# Substitutions in a minibinder for a PTS EIIA domain

The starting design is a helical, 93-residue minibinder that sits against a PTS EIIA type-1 domain-containing protein from Bacillota, mainly through its first, fourth and fifth helices and its C-terminus. All structures and binding effects here are inferred by computation, not observed in experiments.

Target sequence: MKLMSVVDGKKKYLEEVNDEAFSQKMMGDGIAVVPSVGKVYAPASGRVSMLFPTYHAIGLILTDGVEVLIHIGIDTVEMDGEGFKSYVHVGDVVEEGTLLIEFDVEKIKNAGYETDVMVIITQLSQYSLIHKTEADELTIQDVILDIQ

Starting binder: QKSPKEELFELMKNLFKKLMNGEEVDPEEYFKEHEDKLENLPKMPKEEREEFFEVFGDFFKEVGKEKNLTLEEFIEEVRKNEEVKMIILKFFT

Predicted structure:
């Protein structure tokens, strides 16, 4: 299954994220994107399975059963939802490219947090192969992950 | 200054080392004895704080049954435990 980027920006290897929960793959494997625009889109068609009350993290179950976590920023749970807005609810069916969350990039930076957007496949043991994009510059039109 | 997540991971790594060194430590009591070092723990609803101690206590009891885990194998055990992951994601990231 192919996943599009969730945000326009610059690719960052997950291992380079300044957060051990992600860089040590405790939450699963994937990539990060340093956003140029504060709009998060669905990487593929699926259903919203989880949405934190602070809107800084959202979980999807994709149509083929792949479970993906999208986490906006580092330690951004501490912002208590300031600067985040959701366009969806748990249980909503979404298509690839559906706007999910809008966030204020400058507000996150001004609060002292990094803006990295992590795109994580949470069930590693169920997949034999995850191909990650080689591209450095990404738009939501670009494939970032190919899961076999 | 350490973030709440860094404080938690430091406690987890310290407990892991104690268990691998063969120390007889009750993991649930370990976290309770160090709860004042976890800034975010008092912010949690009471029921979720109790769940934290139970979940992390049970997780480390299982880890302590193995005597030869590497750090990478320990991280894999975290990755397999949905309850531990959800608490970390929900309250510390």
């Amino acid at each position: 299954m192919k996943l599009m980027s969730v945000v326009d920006g610059k690719k960052k290897y997950l291992e380079e994220v300044n957060d051990e929960a992600f860089s040590q793959k405790m939450m699963g494997d994937g990539i990060a994107v340093v956003p140029s625009v504060g709009k998060v889109y669905a990487p593929a068609s699926g259903r919203v399975s989880m949405l934190f009350p602070t809107y800084h993290a959202i979980g999807l179950i994709l149509t083929d059963g792949v479970e993906v976590l999208i986490h906006i920023g580092i330690d951004t749970v501490e912002m208590d939802g300031e600067g985040f807005k959701s366009y969806v609810h748990v249980g909503d069916v979404v298509e690839e490219g559906t706007l999910l969350i809008e966030f204020d990039v400058e507000k996150i930076k001004n609060a002292g947090y990094e803006t990295d957007v992590m795109v994580i496949i949470t069930q590693l043991s169920q997949y034999s192969l995850i191909h990650k994009t080689e591209a450095d510059e990404l738009t939501i039109q670009d494939v970032i992950l190919d899961i076999q | 200054q350490k973030s709440p997540k860094e404080e938690l991971f430091e406690l987890m790594k310290n407990l892991f080392k104690k268990l691998m060194n063969g120390e007889e430590v009750d993991p649930e009591e370990y976290f309770k004895e160090h709860e004042d070092k976890l800034e975010n723990l008092p912010k949690m609803p009471k029921e979720e704080r109790e769940e934290f101690f139970e979940v992390f206590g049970d997780f480390f009891k299982e880890v302590g049954k193995e005597k030869n885990l590497t750090l990478e194998e320990f991280i894999e055990e975290v990755r397999k435990n949905e309850e531990v992951k959800m608490i970390i994601l929900k309250f510390f990231t």

Binder Phe9, Ile75 and Val78 gather around target Met26, while binder Lys85, Ile88 and Leu89 cover the neighbouring target Met27. Binder Lys5 forms salt bridges with target Asp19 and Asp75, and binder Lys13 with target Glu20.

Each step makes substitutions in the parent, meaning the best binder design so far.

## Step 1: p.Arg79Ile

Q: Binder Arg79, in helix 4, hydrogen-bonds to the backbone of target Gln24 and Lys25 and rests against target Lys25, Met26 and Leu124. What does isoleucine do here?

A: It is predicted to diminish binding, so the parent stays. Ile79 keeps only the contact with target Met26. Its hydrocarbon side chain cannot form hydrogen bonds, which probably explains the loss.

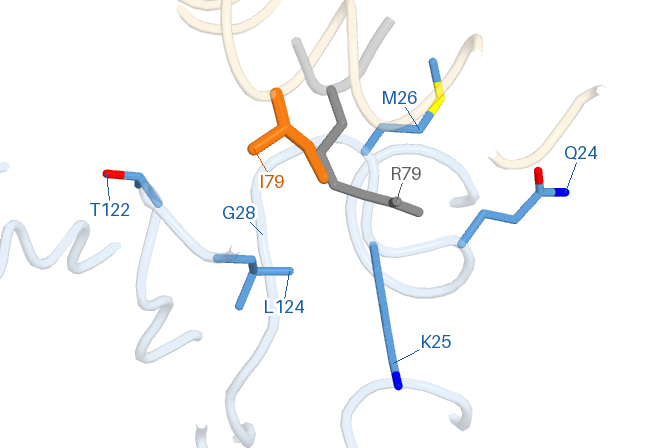
The p.Arg79Ile site with target Gln24, Lys25 and Met26; close-ups show the old side chain gray, the new one orange and target residues blue. Here and below, any dashes link polar atoms that lie close in one sampled model; only those that persist from model to model count as bonds in the text.

## Step 2: p.Arg79Val + p.Lys90Asn + p.Phe92Asp

Q: Binder Arg79 holds the target backbone. In helix 5, binder Lys90 grazes target Phe52 and Val77, and binder Phe92 grazes target Asp75 and Val77. What if they become valine, asparagine and aspartate, respectively?

A: The combination is predicted to be severely damaging and is dropped. The variant cannot be placed reliably on the target, so no contacts explain the result and no single substitution can be blamed.

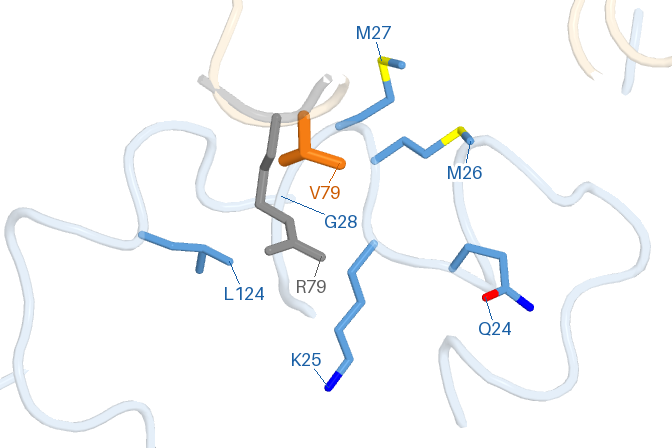
The p.Arg79Val site, with the variant overlaid on the parent's pose near target Gln24, Lys25 and Met26.

## Step 3: p.Thr93Leu

Q: The binder's last residue, Thr93, touches target His71 and hydrogen-bonds to it through both side chain and backbone. It also makes backbone hydrogen bonds with target Asp75 and Thr76. How does leucine compare?

A: The modelled interaction gets much stronger, and this variant becomes the parent. Leu93 keeps the backbone bond to target His71 and trades the other bonds for packing against target Ala21, Phe22 and Met27. Covering this hydrophobic patch seems to be worth more than the polar contacts given up.

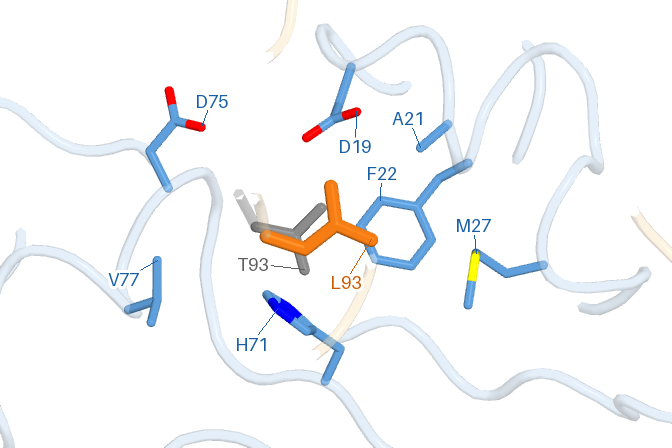
The p.Thr93Leu site among target Ala21, Phe22, Met27, His71 and Asp75.

## Step 4: p.Phe9Val

Q: Binder Phe9, in helix 1, lies against target Glu20, Ala21 and Met26. What happens with valine?

A: The substitution is predicted to be damaging and is not kept. Val9 has no stable contact with the target, probably because it is too short to span the space the ring fills.

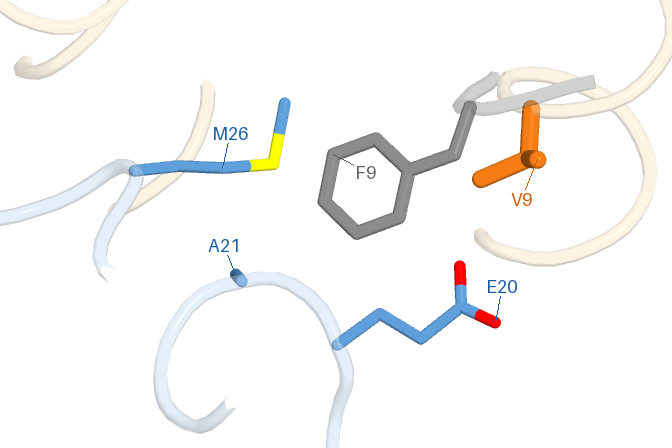
The p.Phe9Val site beside target Glu20, Ala21 and Met26.

## Step 5: p.Lys85His

Q: In helix 5, binder Lys85 runs along target Met27 and hydrogen-bonds to the backbone of target Thr122. How does histidine fare?

A: It is predicted to diminish binding sharply, leaving the parent in place. His85 touches both target residues but loses the hydrogen bond, and binder Met86 loses contact with target Met50 and Phe52. The short, rigid ring probably cannot place a donor where lysine does.

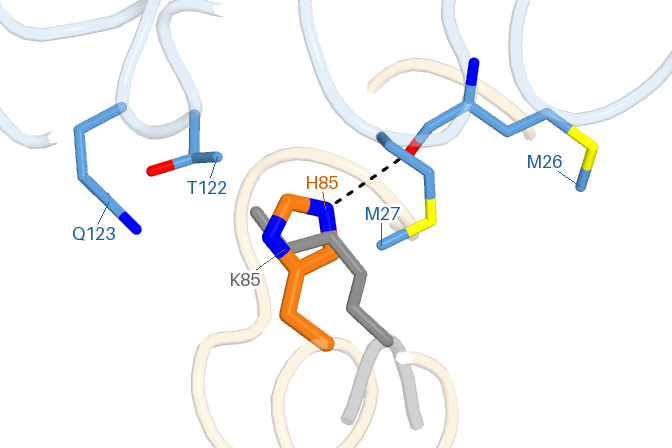
The p.Lys85His site with target Met27 and Thr122.

## Step 6: p.Glu82Asp

Q: Binder Glu82, in helix 5, only brushes target Thr122. What follows from shortening it to aspartate?

A: The change is predicted to be tolerated, with no clear gain, so the parent stands. Asp82 brushes target Gln123 instead. With the charge conserved and so little contact, there is probably little at stake.

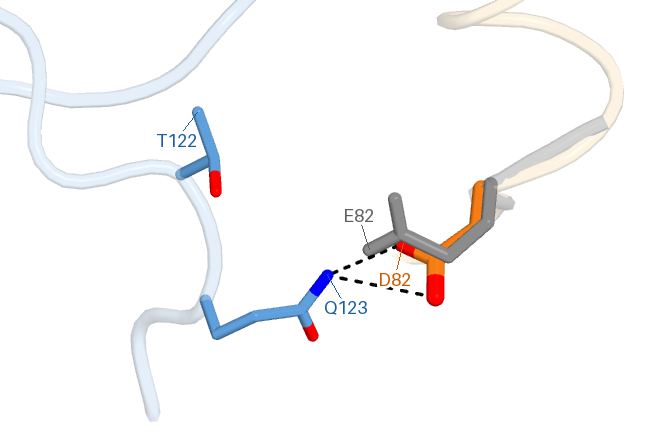
The p.Glu82Asp site near target Thr122 and Gln123.

## Step 7: p.Lys90Glu

Q: In the current parent, binder Lys90 leans on target Phe52. What does reversing its charge do?

A: The modelled interaction is essentially unchanged, and lysine stays. Glu90 also leans on target Phe52, suggesting that this contact uses the hydrocarbon stem that both side chains share.

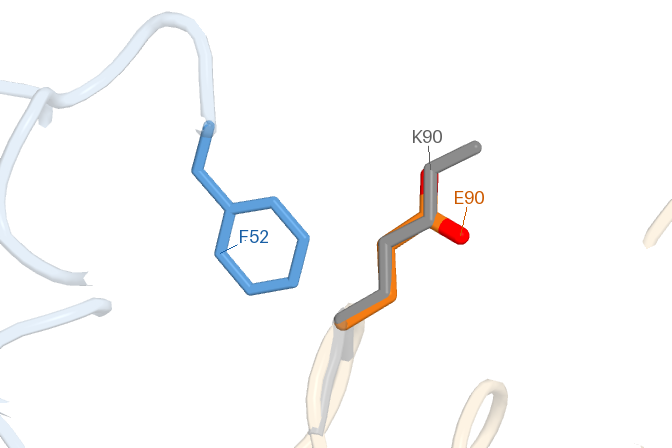
The p.Lys90Glu site next to target Phe52.

## Step 8: p.Lys5Gly + p.Glu76Arg + p.Lys85Thr

Q: Binder Lys5, in helix 1, pairs with target Asp19 and Asp75. Binder Glu76, in helix 4, has no lasting target contact, and binder Lys85 engages target Met27 and Thr122. What if they become glycine, arginine and threonine?

A: Together they are predicted to be highly damaging, and none is kept. Gly5 loses the salt bridges and just skims target Ala21, while Arg76 remains uninvolved. Thr85 touches target Met27 but lacks the bond to target Thr122. The lost polar contacts are plausible causes, though their effects cannot be separated.

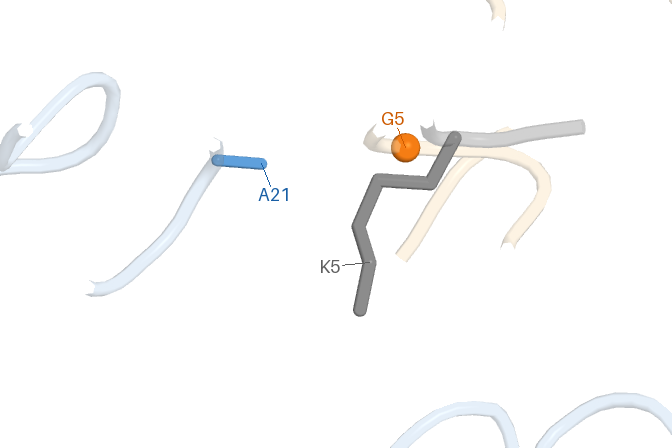
The p.Lys5Gly site near target Ala21, with the parent overlaid on the variant's pose.

## Step 9: p.Leu71Tyr

Q: Binder Leu71, in helix 4, makes no consistent contact with the target. What does tyrosine change?

A: It is predicted to boost binding and is carried forward. Tyr71 rests against target Gln24 and hydrogen-bonds to it. The longer side chain, with its hydroxyl tip, appears to reach a polar partner that leucine cannot use.

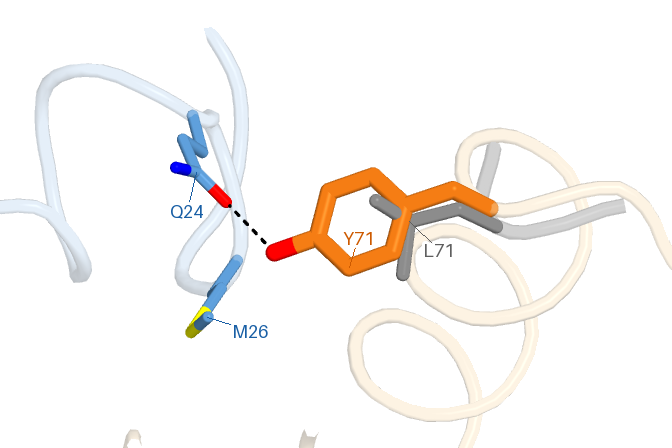
The p.Leu71Tyr site with target Gln24 and Met26.

## Step 10: p.Phe9Val

Q: With binder Tyr71 in place, binder Phe9 still covers target Glu20, Ala21 and Met26. How does valine do in this background?

A: The modelled interaction again gets weaker, so the parent is retained. Val9 only skims target Glu20 and Met26, which supports the idea that it is too small.

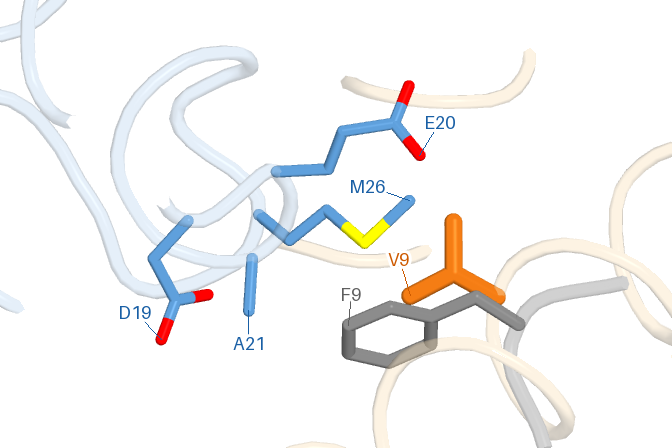
The p.Phe9Val site facing target Asp19, Glu20, Ala21 and Met26.

## Step 11: p.Lys85Val

Q: Binder Lys85 still contacts target Met27 and bonds to the backbone of target Thr122. What is the effect of valine?

A: Predicted binding is greatly diminished, and the variant is set aside. Val85 hardly reaches target Met27, and binder Tyr71 loses its bond to target Gln24. Like histidine and threonine, valine misses the bond to target Thr122, suggesting that lysine's length and donor tip both matter.

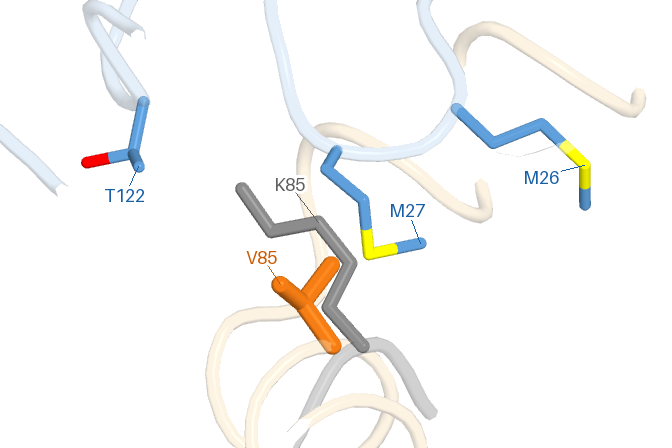
The p.Lys85Val site beside target Met26, Met27 and Thr122.

## Step 12: p.Arg79Met

Q: In this parent, binder Arg79 bonds to the backbone of target Lys25 and touches target Gly28. What happens with methionine?

A: The modelled interaction gets much weaker, and the parent stays. Met79 lies against target Met27 and Thr122 in a shifted pose. Binder Lys13 loses its salt bridge to target Glu20, and binder Tyr71 its bond to target Gln24. A long side chain without a donor apparently cannot hold the original arrangement.

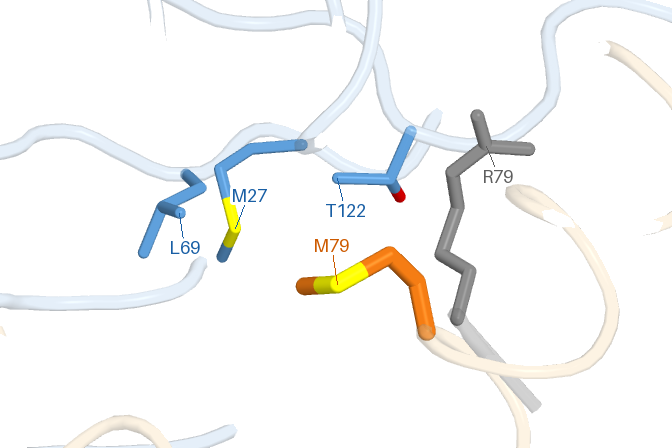
The p.Arg79Met site near target Met27, Leu69 and Thr122, with the parent overlaid on the variant's pose.

## Step 13: p.Leu93Thr

Q: Binder Leu93 sits on target Ala21, Phe22 and Met27, its backbone bonded to target His71. What does a return to threonine do?

A: The reversal is predicted to diminish binding, so leucine remains. Thr93 regains its side-chain bond to target His71 and its backbone bonds with target Asp75 and Thr76, but leaves the hydrophobic patch. Again, packing seems to count for more here.

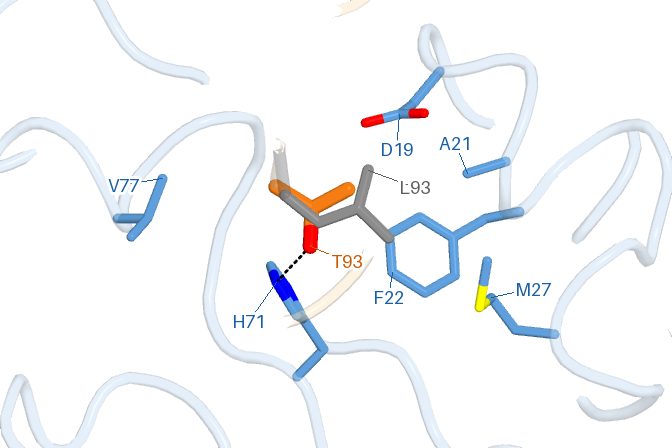
The p.Leu93Thr site among target Ala21, Phe22, Met27 and His71.

## Step 14: p.Phe9Ile + p.Arg79Gln + p.Lys80Asn

Q: Binder Phe9 covers target Glu20, Ala21 and Met26, and binder Arg79 engages target Lys25 and Gly28. Binder Lys80, in helix 4, has no stable target contact. What if they become isoleucine, glutamine and asparagine?

A: The set is predicted to be advantageous and becomes the parent. Ile9 preserves the ring's contacts, Gln79 keeps the bond to the backbone of target Lys25, and Asn80 grazes target Ser125. Binder Val78 also regains contact with target Met26. Isoleucine may supply the reach that valine lacks, and glutamine the donor missing from the nonpolar replacements for Arg79, but no one substitution can take the credit.

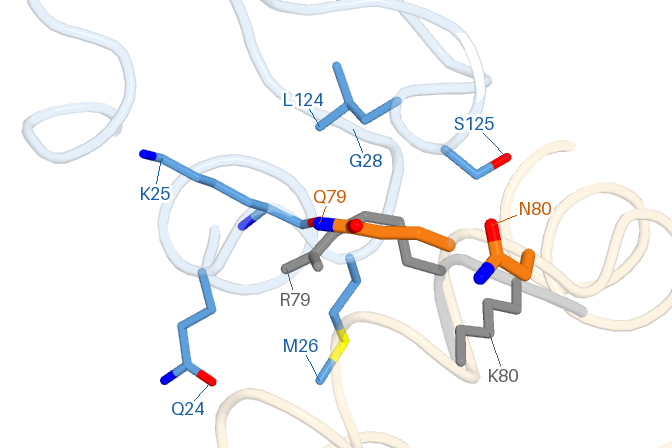
The p.Arg79Gln + p.Lys80Asn sites with target Lys25, Gly28, Leu124 and Ser125.

## Step 15: p.Ile88Arg

Q: Binder Ile88, in helix 5, presses against target Met27. How does arginine fare there?

A: It is predicted to be very damaging and is not adopted. Arg88 touches target Met26 and Met27 and bonds to the backbone of the former. Meanwhile, binder Lys85 leaves target Met27 and Thr122 for a salt bridge with target Glu67. The bulky, positive arginine may displace the nearby lysine, costing more than the new contacts provide.

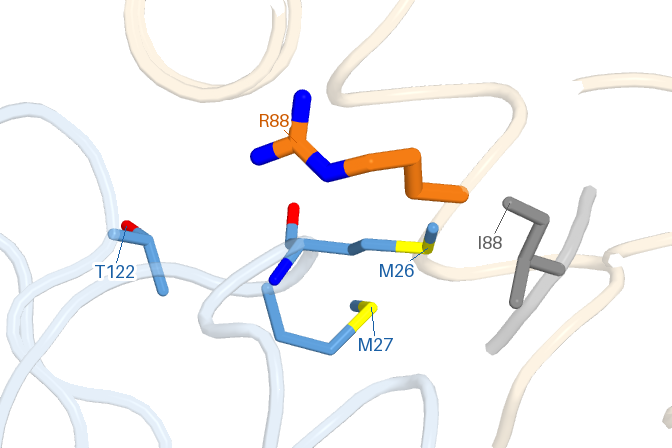
The p.Ile88Arg site beside target Met26, Met27 and Thr122.

## The final design

The best design comes from step 14 and carries p.Phe9Ile + p.Leu71Tyr + p.Arg79Gln + p.Lys80Asn + p.Thr93Leu. Its interface is modelled with confidence, and its predicted binding is much stronger than the starting design's.

Final binder: QKSPKEELIELMKNLFKKLMNGEEVDPEEYFKEHEDKLENLPKMPKEEREEFFEVFGDFFKEVGKEKNLTYEEFIEEVQNNEEVKMIILKFFL

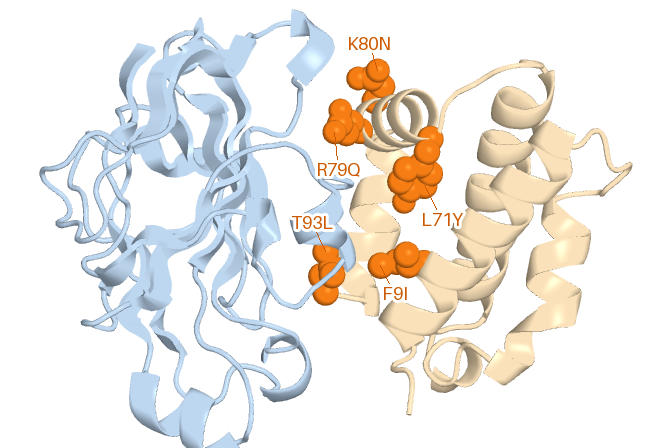
The final complex, with the target pale blue, the binder pale orange and side chains that differ from the start as orange spheres.

## What this target wants from a binder

The predictions favor hydrophobic cover over target Ala21, Phe22, Met26 and Met27. On the binder, that means leucine at 93 and isoleucine or phenylalanine at 9, alongside Ile75, Val78 and Ile88. Binder Met86 and Leu89, never varied here, extend the cover toward target Met50 and Phe52.

Around that core, they favor polar side chains with enough reach: binder Lys85 for the backbone of target Thr122, glutamine or arginine at binder position 79 for the backbone of target Lys25, and binder Tyr71 for target Gln24. Binder Lys5 and Lys13 complement the target's acidic residues, though neither is tested alone. Binder positions 82 and 90 appear more forgiving.

The models disfavor valine at binder position 9, nonpolar residues at 79, shorter residues at 85, arginine at 88 and threonine at 93. The last two suggest a broader caution: extra hydrogen bonds can be a poor trade when they disturb the packing around target Met27.